We start with a 76-residue minibinder and its target, a tetratricopeptide repeat protein, or possibly one domain of it.

The target sequence: MKWFVTLQTKIKGRFFKSNLKEVNLEKGKQLYLTSRFKEAILHLDNAANSEFDSTVYELRASCFQKLDYHYKAIEDFDKVIEFNPLEFSYYYSRAVSKKAVFDFTGQIEDLHNCIHYYKKNKNIEIGLLKTVETDLITAGNHIEKLKKNIGSFQNASYLEIKALLNDCLQQIKKIKPQTNKLRTAVRQIKTKVSTSN

The starting binder: MTEEEVFEEMAEYGFSPDAVSYNPETGRFSIDEAAPERLERLAAAAGSELEAQELIILFNLWNSLVALRALEAYER

The binder lies with its third helix against the target's helices. Leu50, Ile57, Leu61, Leu65 and Leu68 follow a largely hydrophobic track from target Thr179 to Ile161, while Glu54 forms salt bridges with target Lys176 and Arg183. Throughout, residues numbered above 100 are the target's, and the rest are the binder's.

All structures and outcomes here come from computer prediction, with nothing measured in an assay. Each mutant is compared with the template, the best design so far.

## Mutant 1

Changing phenylalanine 29 to tyrosine leaves predicted affinity about the same. This strand residue loses its packing against target Phe153, and the binder adopts a different pose. We keep the template.

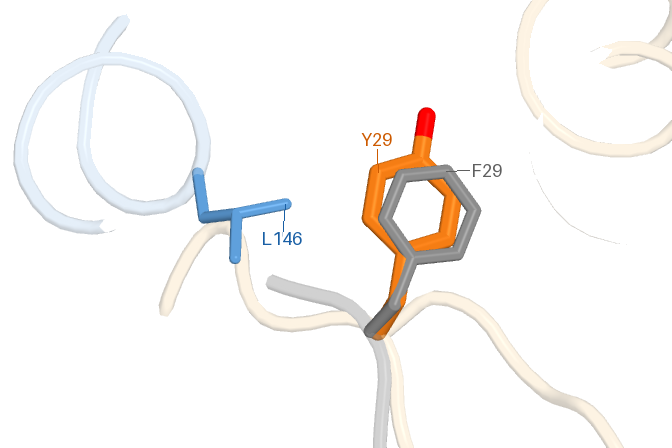
Phenylalanine 29 to tyrosine near target Leu146, designs superimposed, with the old side chain gray, the new one orange and target residues blue. Dashes in these pictures mark polar contacts in a single prediction; the discussion ignores those that don't recur across predictions.

## Mutant 2

Isoleucine 31 to leucine with glutamate 49 to proline is expected to enhance affinity. Leu31, on the strand, reaches target Phe153 where isoleucine had no steady contact, and Val20 joins it. Position 49, in helix 3, makes no lasting contact either way. Better covering of the aromatic ring may explain the gain, and both substitutions enter the template.

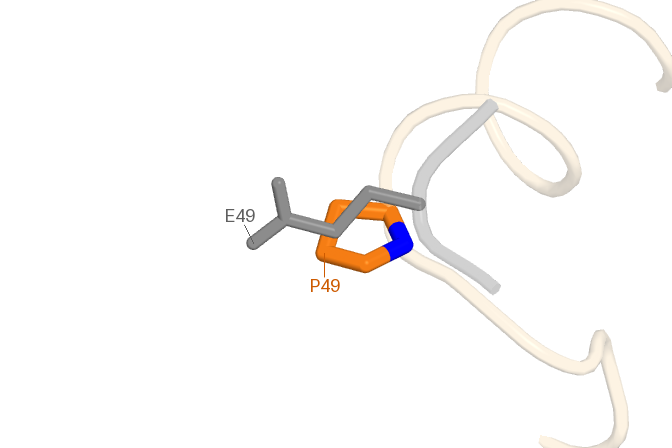
Glutamate 49 to proline, designs superimposed, with no target residue close enough to draw.

## Mutant 3

With glutamate 37 to methionine and asparagine 60 to phenylalanine, the modelled interaction is essentially unchanged. Position 37 stays out of the interface. Asn60 only grazed the target, whereas Phe60 packs against Leu146, Asn149, Ile150 and Leu164. The contacts do not explain the lack of benefit, and the template stays.

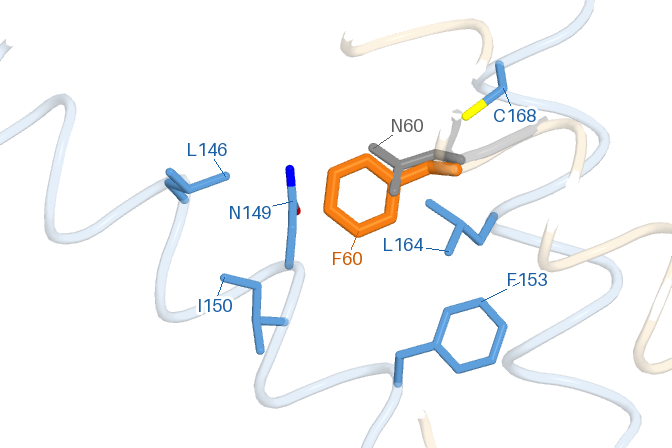
Asparagine 60 to phenylalanine, overlaid, among target Leu146, Asn149, Ile150 and Leu164.

## Mutant 4

Glutamate 40 to glutamine plus alanine 67 to phenylalanine is expected to reduce affinity. Gln40 gains hydrogen bonds to target Phe102, Asp103 and Thr105, and Phe67 extends from Phe153 to Gln154. But the pose shifts, and Val20 and Arg28 lose contacts, perhaps outweighing those gains.

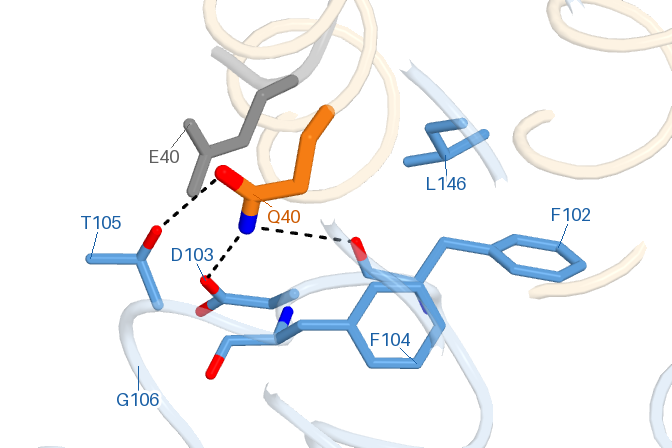
Glutamate 40 to glutamine, overlaid, beside target Phe102, Asp103 and Thr105.

## Mutant 5

Take leucine 31 to isoleucine and isoleucine 57 to valine, and the modelled interaction gets weaker. Ile31 meets target Ile150 instead of Phe153, which Val20 also leaves. Val57 keeps the same four partners with one carbon fewer. This fits a preference for leucine at 31, though looser packing at 57 could contribute.

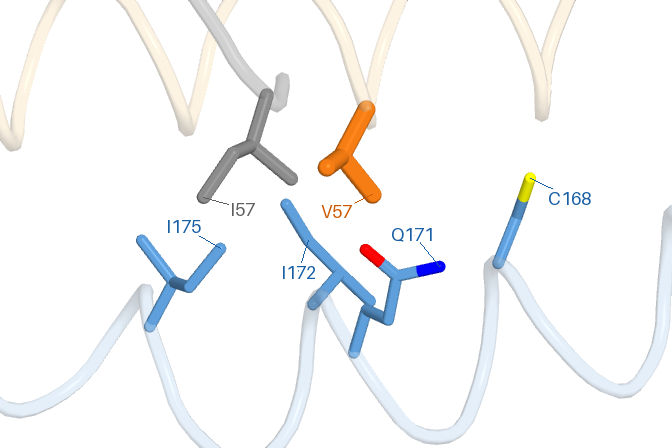
Isoleucine 57 to valine against target Cys168, Gln171, Ile172 and Ile175.

## Mutant 6

The modelled interaction gets stronger with leucine 39 to isoleucine and serine 64 to alanine. In helix 2, Ile39 picks up target Ile150. Ala64 rests on Leu165 as serine did, but alanine favors helices and brings no hydroxyl to that nonpolar surface. Gln53 also gains hydrogen bonds to the target backbone. Either substitution could be responsible, and both are carried forward.

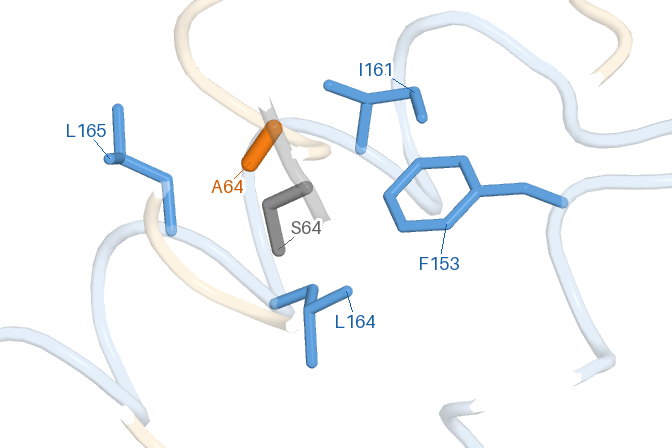
Serine 64 to alanine near target Phe153, Ile161, Leu164 and Leu165.

## Mutant 7

Leucine 50 to phenylalanine, on its own, lowers the expected affinity. Leucine touches target Asp103, Ile175, Gln178, Thr179 and Leu182, while phenylalanine retains only Gln178. The pose shifts and Glu9 loses its salt bridge to Lys176. The rigid ring probably fits this spot poorly.

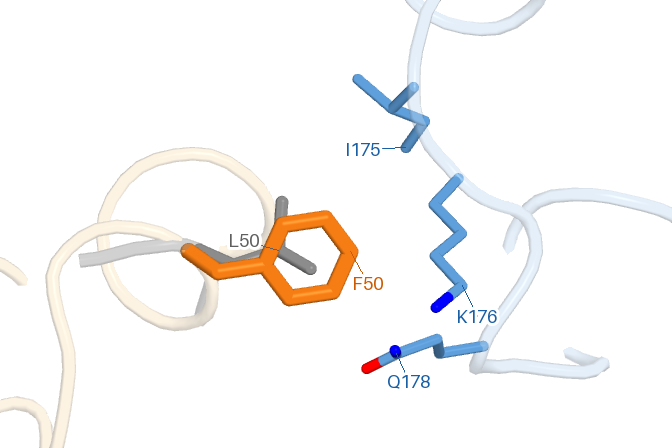
Leucine 50 to phenylalanine, overlaid, near target Ile175, Lys176 and Gln178.

## Mutant 8

Glutamate 54 to serine with asparagine 63 to phenylalanine is expected to reduce affinity sharply. Short, neutral serine gives up both salt bridges and the hydrogen bond to target Thr179. Phe63 adds Ile161 and Leu164 to its Phe153 contact, in a shifted pose. Lost charge pairing is a likely cause, although the ring may share the blame.

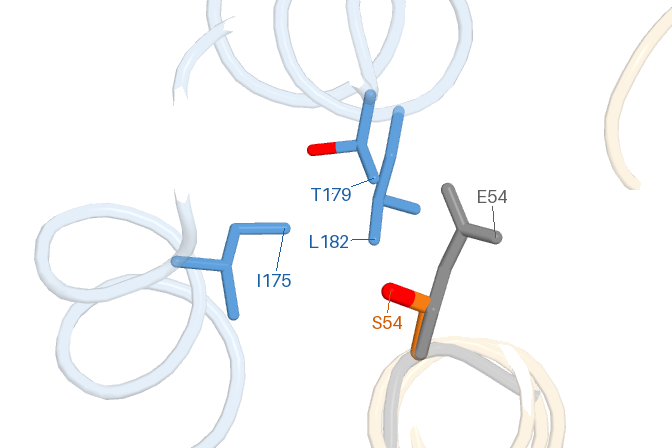
Glutamate 54 to serine, overlaid, beside target Ile175, Thr179 and Leu182.

## Mutant 9

For glutamine 53 to asparagine and alanine 64 to serine, the modelled interaction weakens. Gln53 hydrogen-bonds to the backbone of target Phe102 and Thr105. Asparagine, one carbon shorter, merely brushes Ile175, and the binder moves. Ser64 still touches Leu165. Reach at 53 seems important, but the returning hydroxyl may also cost something.

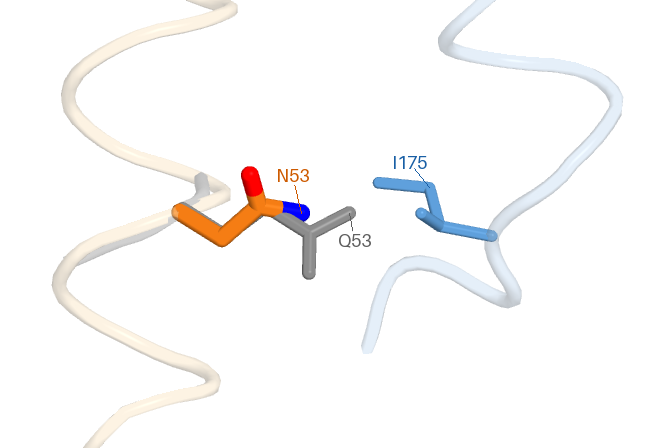
Glutamine 53 to asparagine, overlaid, near target Ile175.

## Mutant 10

Asparagine 60 to aspartate with leucine 61 to tryptophan makes the modelled interaction much weaker. No reliable pose emerges, so we reason from the template. There, Asn60 hydrogen-bonds to the backbone of target Leu146, a bond aspartate's side chain could not donate. Leu61 sits against Cys168 and Leu169, where tryptophan may be too large.

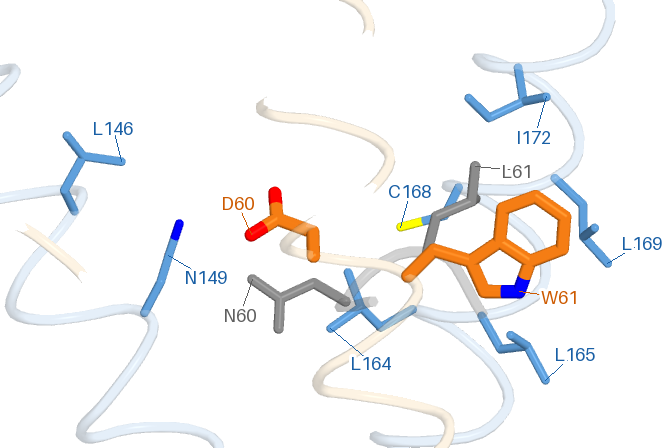
Asparagine 60 to aspartate and leucine 61 to tryptophan, with target Leu146, Cys168 and Leu169.

## Mutant 11

Isoleucine 39 to methionine makes little difference to predicted affinity. Both pack against target Ile150, suggesting some freedom in hydrophobic shape here, although a few contacts elsewhere lapse. Isoleucine remains in the template.

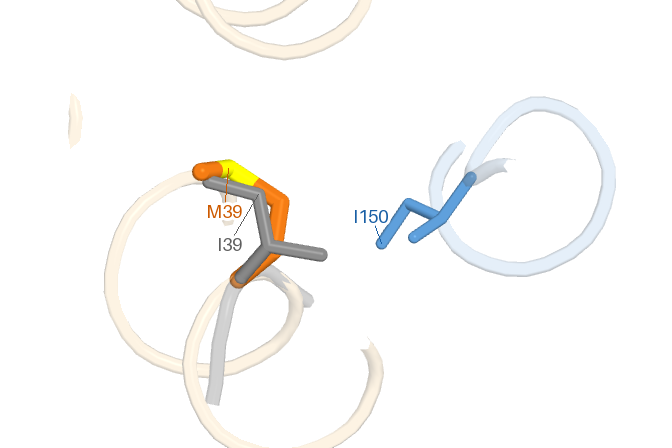
Isoleucine 39 to methionine, overlaid, against target Ile150.

## Mutant 12

Now glutamate 54 to serine is paired with leucine 65 to glutamate, and expected affinity falls steeply. The complex cannot be placed with confidence. Serine again removes the charge facing target Lys176 and Arg183, while glutamate would put one against nonpolar Leu165. Both are plausible liabilities.

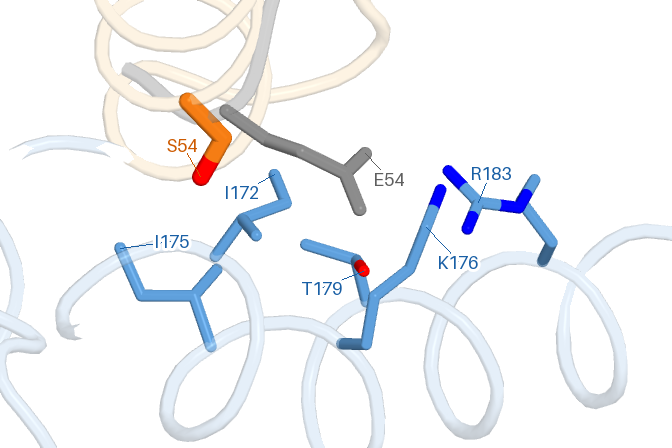
Glutamate 54 to serine, placed on the template's pose near target Lys176, Thr179 and Arg183.

## Mutant 13

A large drop in predicted affinity follows isoleucine 39 to arginine with glutamate 51 to asparagine. There is no dependable pose. Arginine would bring charge to the hydrophobic contact with target Ile150, and replacing Glu51, which touches Thr179, removes an acid near Arg183. We cannot separate their effects.

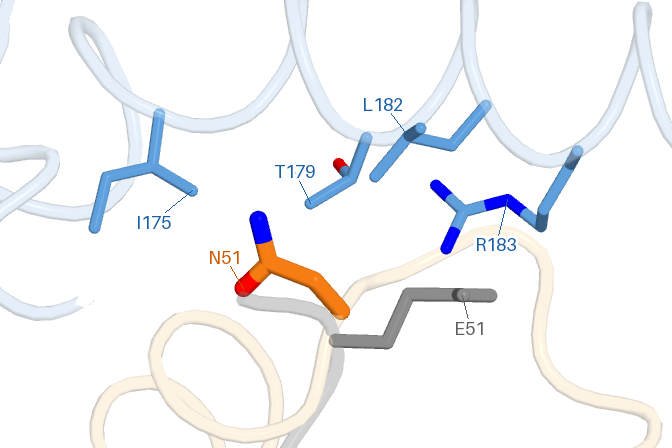
Glutamate 51 to asparagine, placed on the template's pose near target Thr179, Leu182 and Arg183.

## Mutant 14

Glutamate 54 to asparagine and phenylalanine 59 to asparagine together greatly weaken the modelled interaction. Again the pose is unresolved. A neutral amide cannot replace the salt bridges of Glu54, and it is presumably a poor substitute for the ring of Phe59 on target Ile150.

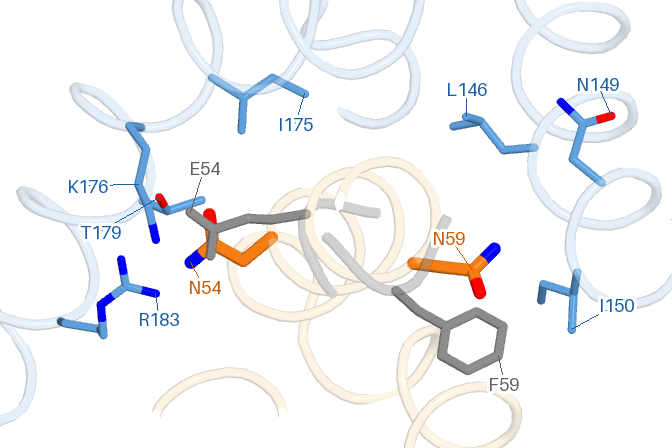
Glutamate 54 and phenylalanine 59, each to asparagine, on the template's pose near target Ile150, Lys176 and Arg183.

## Mutant 15

Proline 36 to alanine is expected to enhance affinity. Curiously, this helix 2 position goes from packing on target Ile150 to hardly touching it. Amid other small rearrangements, Leu31 gains a backbone hydrogen bond with Phe153. Perhaps removing proline's constraint lets the neighboring strand settle. This becomes the template.

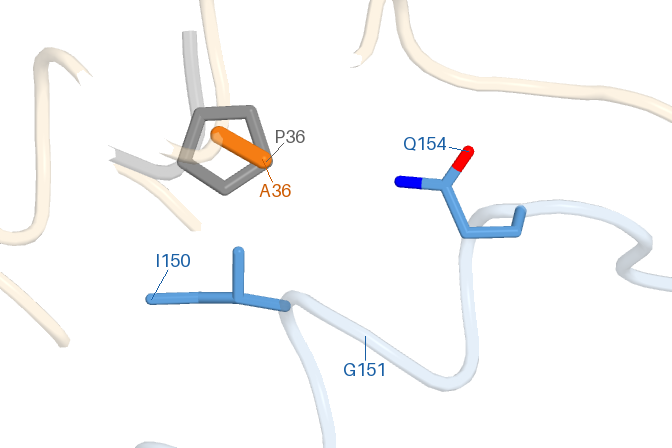
Proline 36 to alanine beside target Ile150, Gly151 and Gln154.

## Mutant 16

With serine 30 to glycine and glutamate 33 to proline, the modelled interaction strengthens. Gly30 gives up serine's packing on target Gln154, and position 33 only skims that residue before and after. However, Leu31 now packs on Gln154, while Arg28 gains a hydrogen bond to Asn155 and a salt bridge to Glu160. The benefit may come indirectly, through backbone shape. We keep both substitutions.

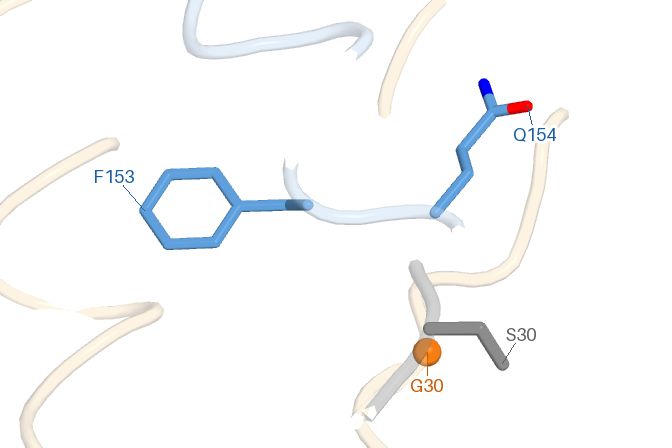
Serine 30 to glycine next to target Phe153 and Gln154.

## Mutant 17

Arginine 28 to asparagine with isoleucine 39 to leucine should reduce affinity, the model predicts. Asn28 keeps a hydrogen bond to the backbone of target Asn155 but loses the Glu160 salt bridge, and Phe29 trades its backbone pairing with Ala156 for Phe153. Leu39 still touches Ile150. Losing arginine's length and charge is a plausible cause, though not an isolated one.

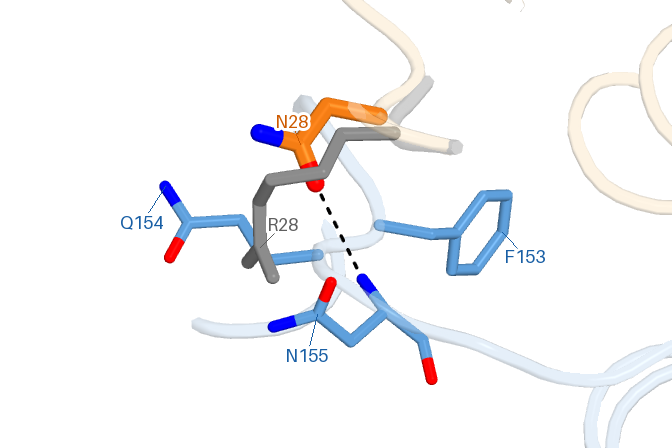
Arginine 28 to asparagine, overlaid, near target Phe153, Gln154 and Asn155.

## The resulting design

The best design overall is mutant 16: MTEEEVFEEMAEYGFSPDAVSYNPETGRFGLDPAAAERIERLAAAAGSPLEAQELIILFNLWNALVALRALEAYER

It carries Gly30, Leu31, Pro33, Ala36, Ile39, Pro49 and Ala64. Its interface is confidently modelled, and its predicted affinity is far above the starting design's.

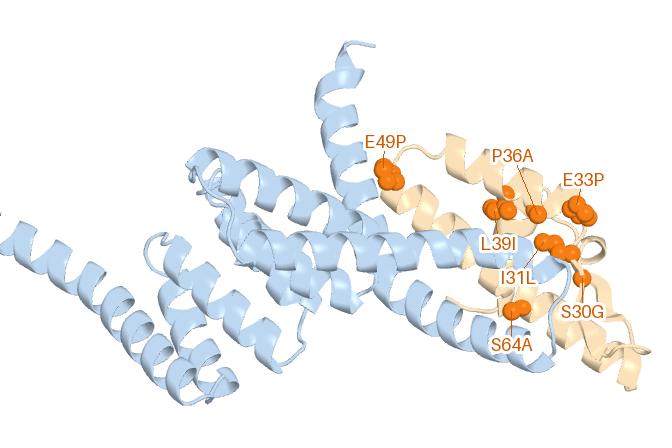
The final complex, target pale blue and binder pale orange, with side chains that differ from the start as orange spheres.

So what does this target want? The predictions favor a helix laying aliphatic side chains along its hydrophobic track: leucine at binder positions 50, 61, 65 and 68, isoleucine at 57 and a small alanine at 64. Polar anchors flank these, with Glu54 facing target Lys176 and Arg183, Gln53 reaching the backbone around Thr105, and Asn60 meeting that of Leu146.

They also favor nonpolar cover for target Ile150, from isoleucine or methionine at 39 and phenylalanine at 59. Alongside, the binder's strand pairs with the target's Phe153 to Ala156 stretch, with Leu31 on Phe153 and Arg28 reaching Glu160. Alanine is preferred to proline at 36, and Gly30 and Pro33 help as a pair.

The predictions argue against phenylalanine at 50 and, less directly because these substitutions came in pairs, against neutralizing Glu54, shortening Gln53 or Arg28, and placing charges on hydrophobic contacts. As for extra bulk, no mutant that adds an aromatic ring improves the modelled interaction.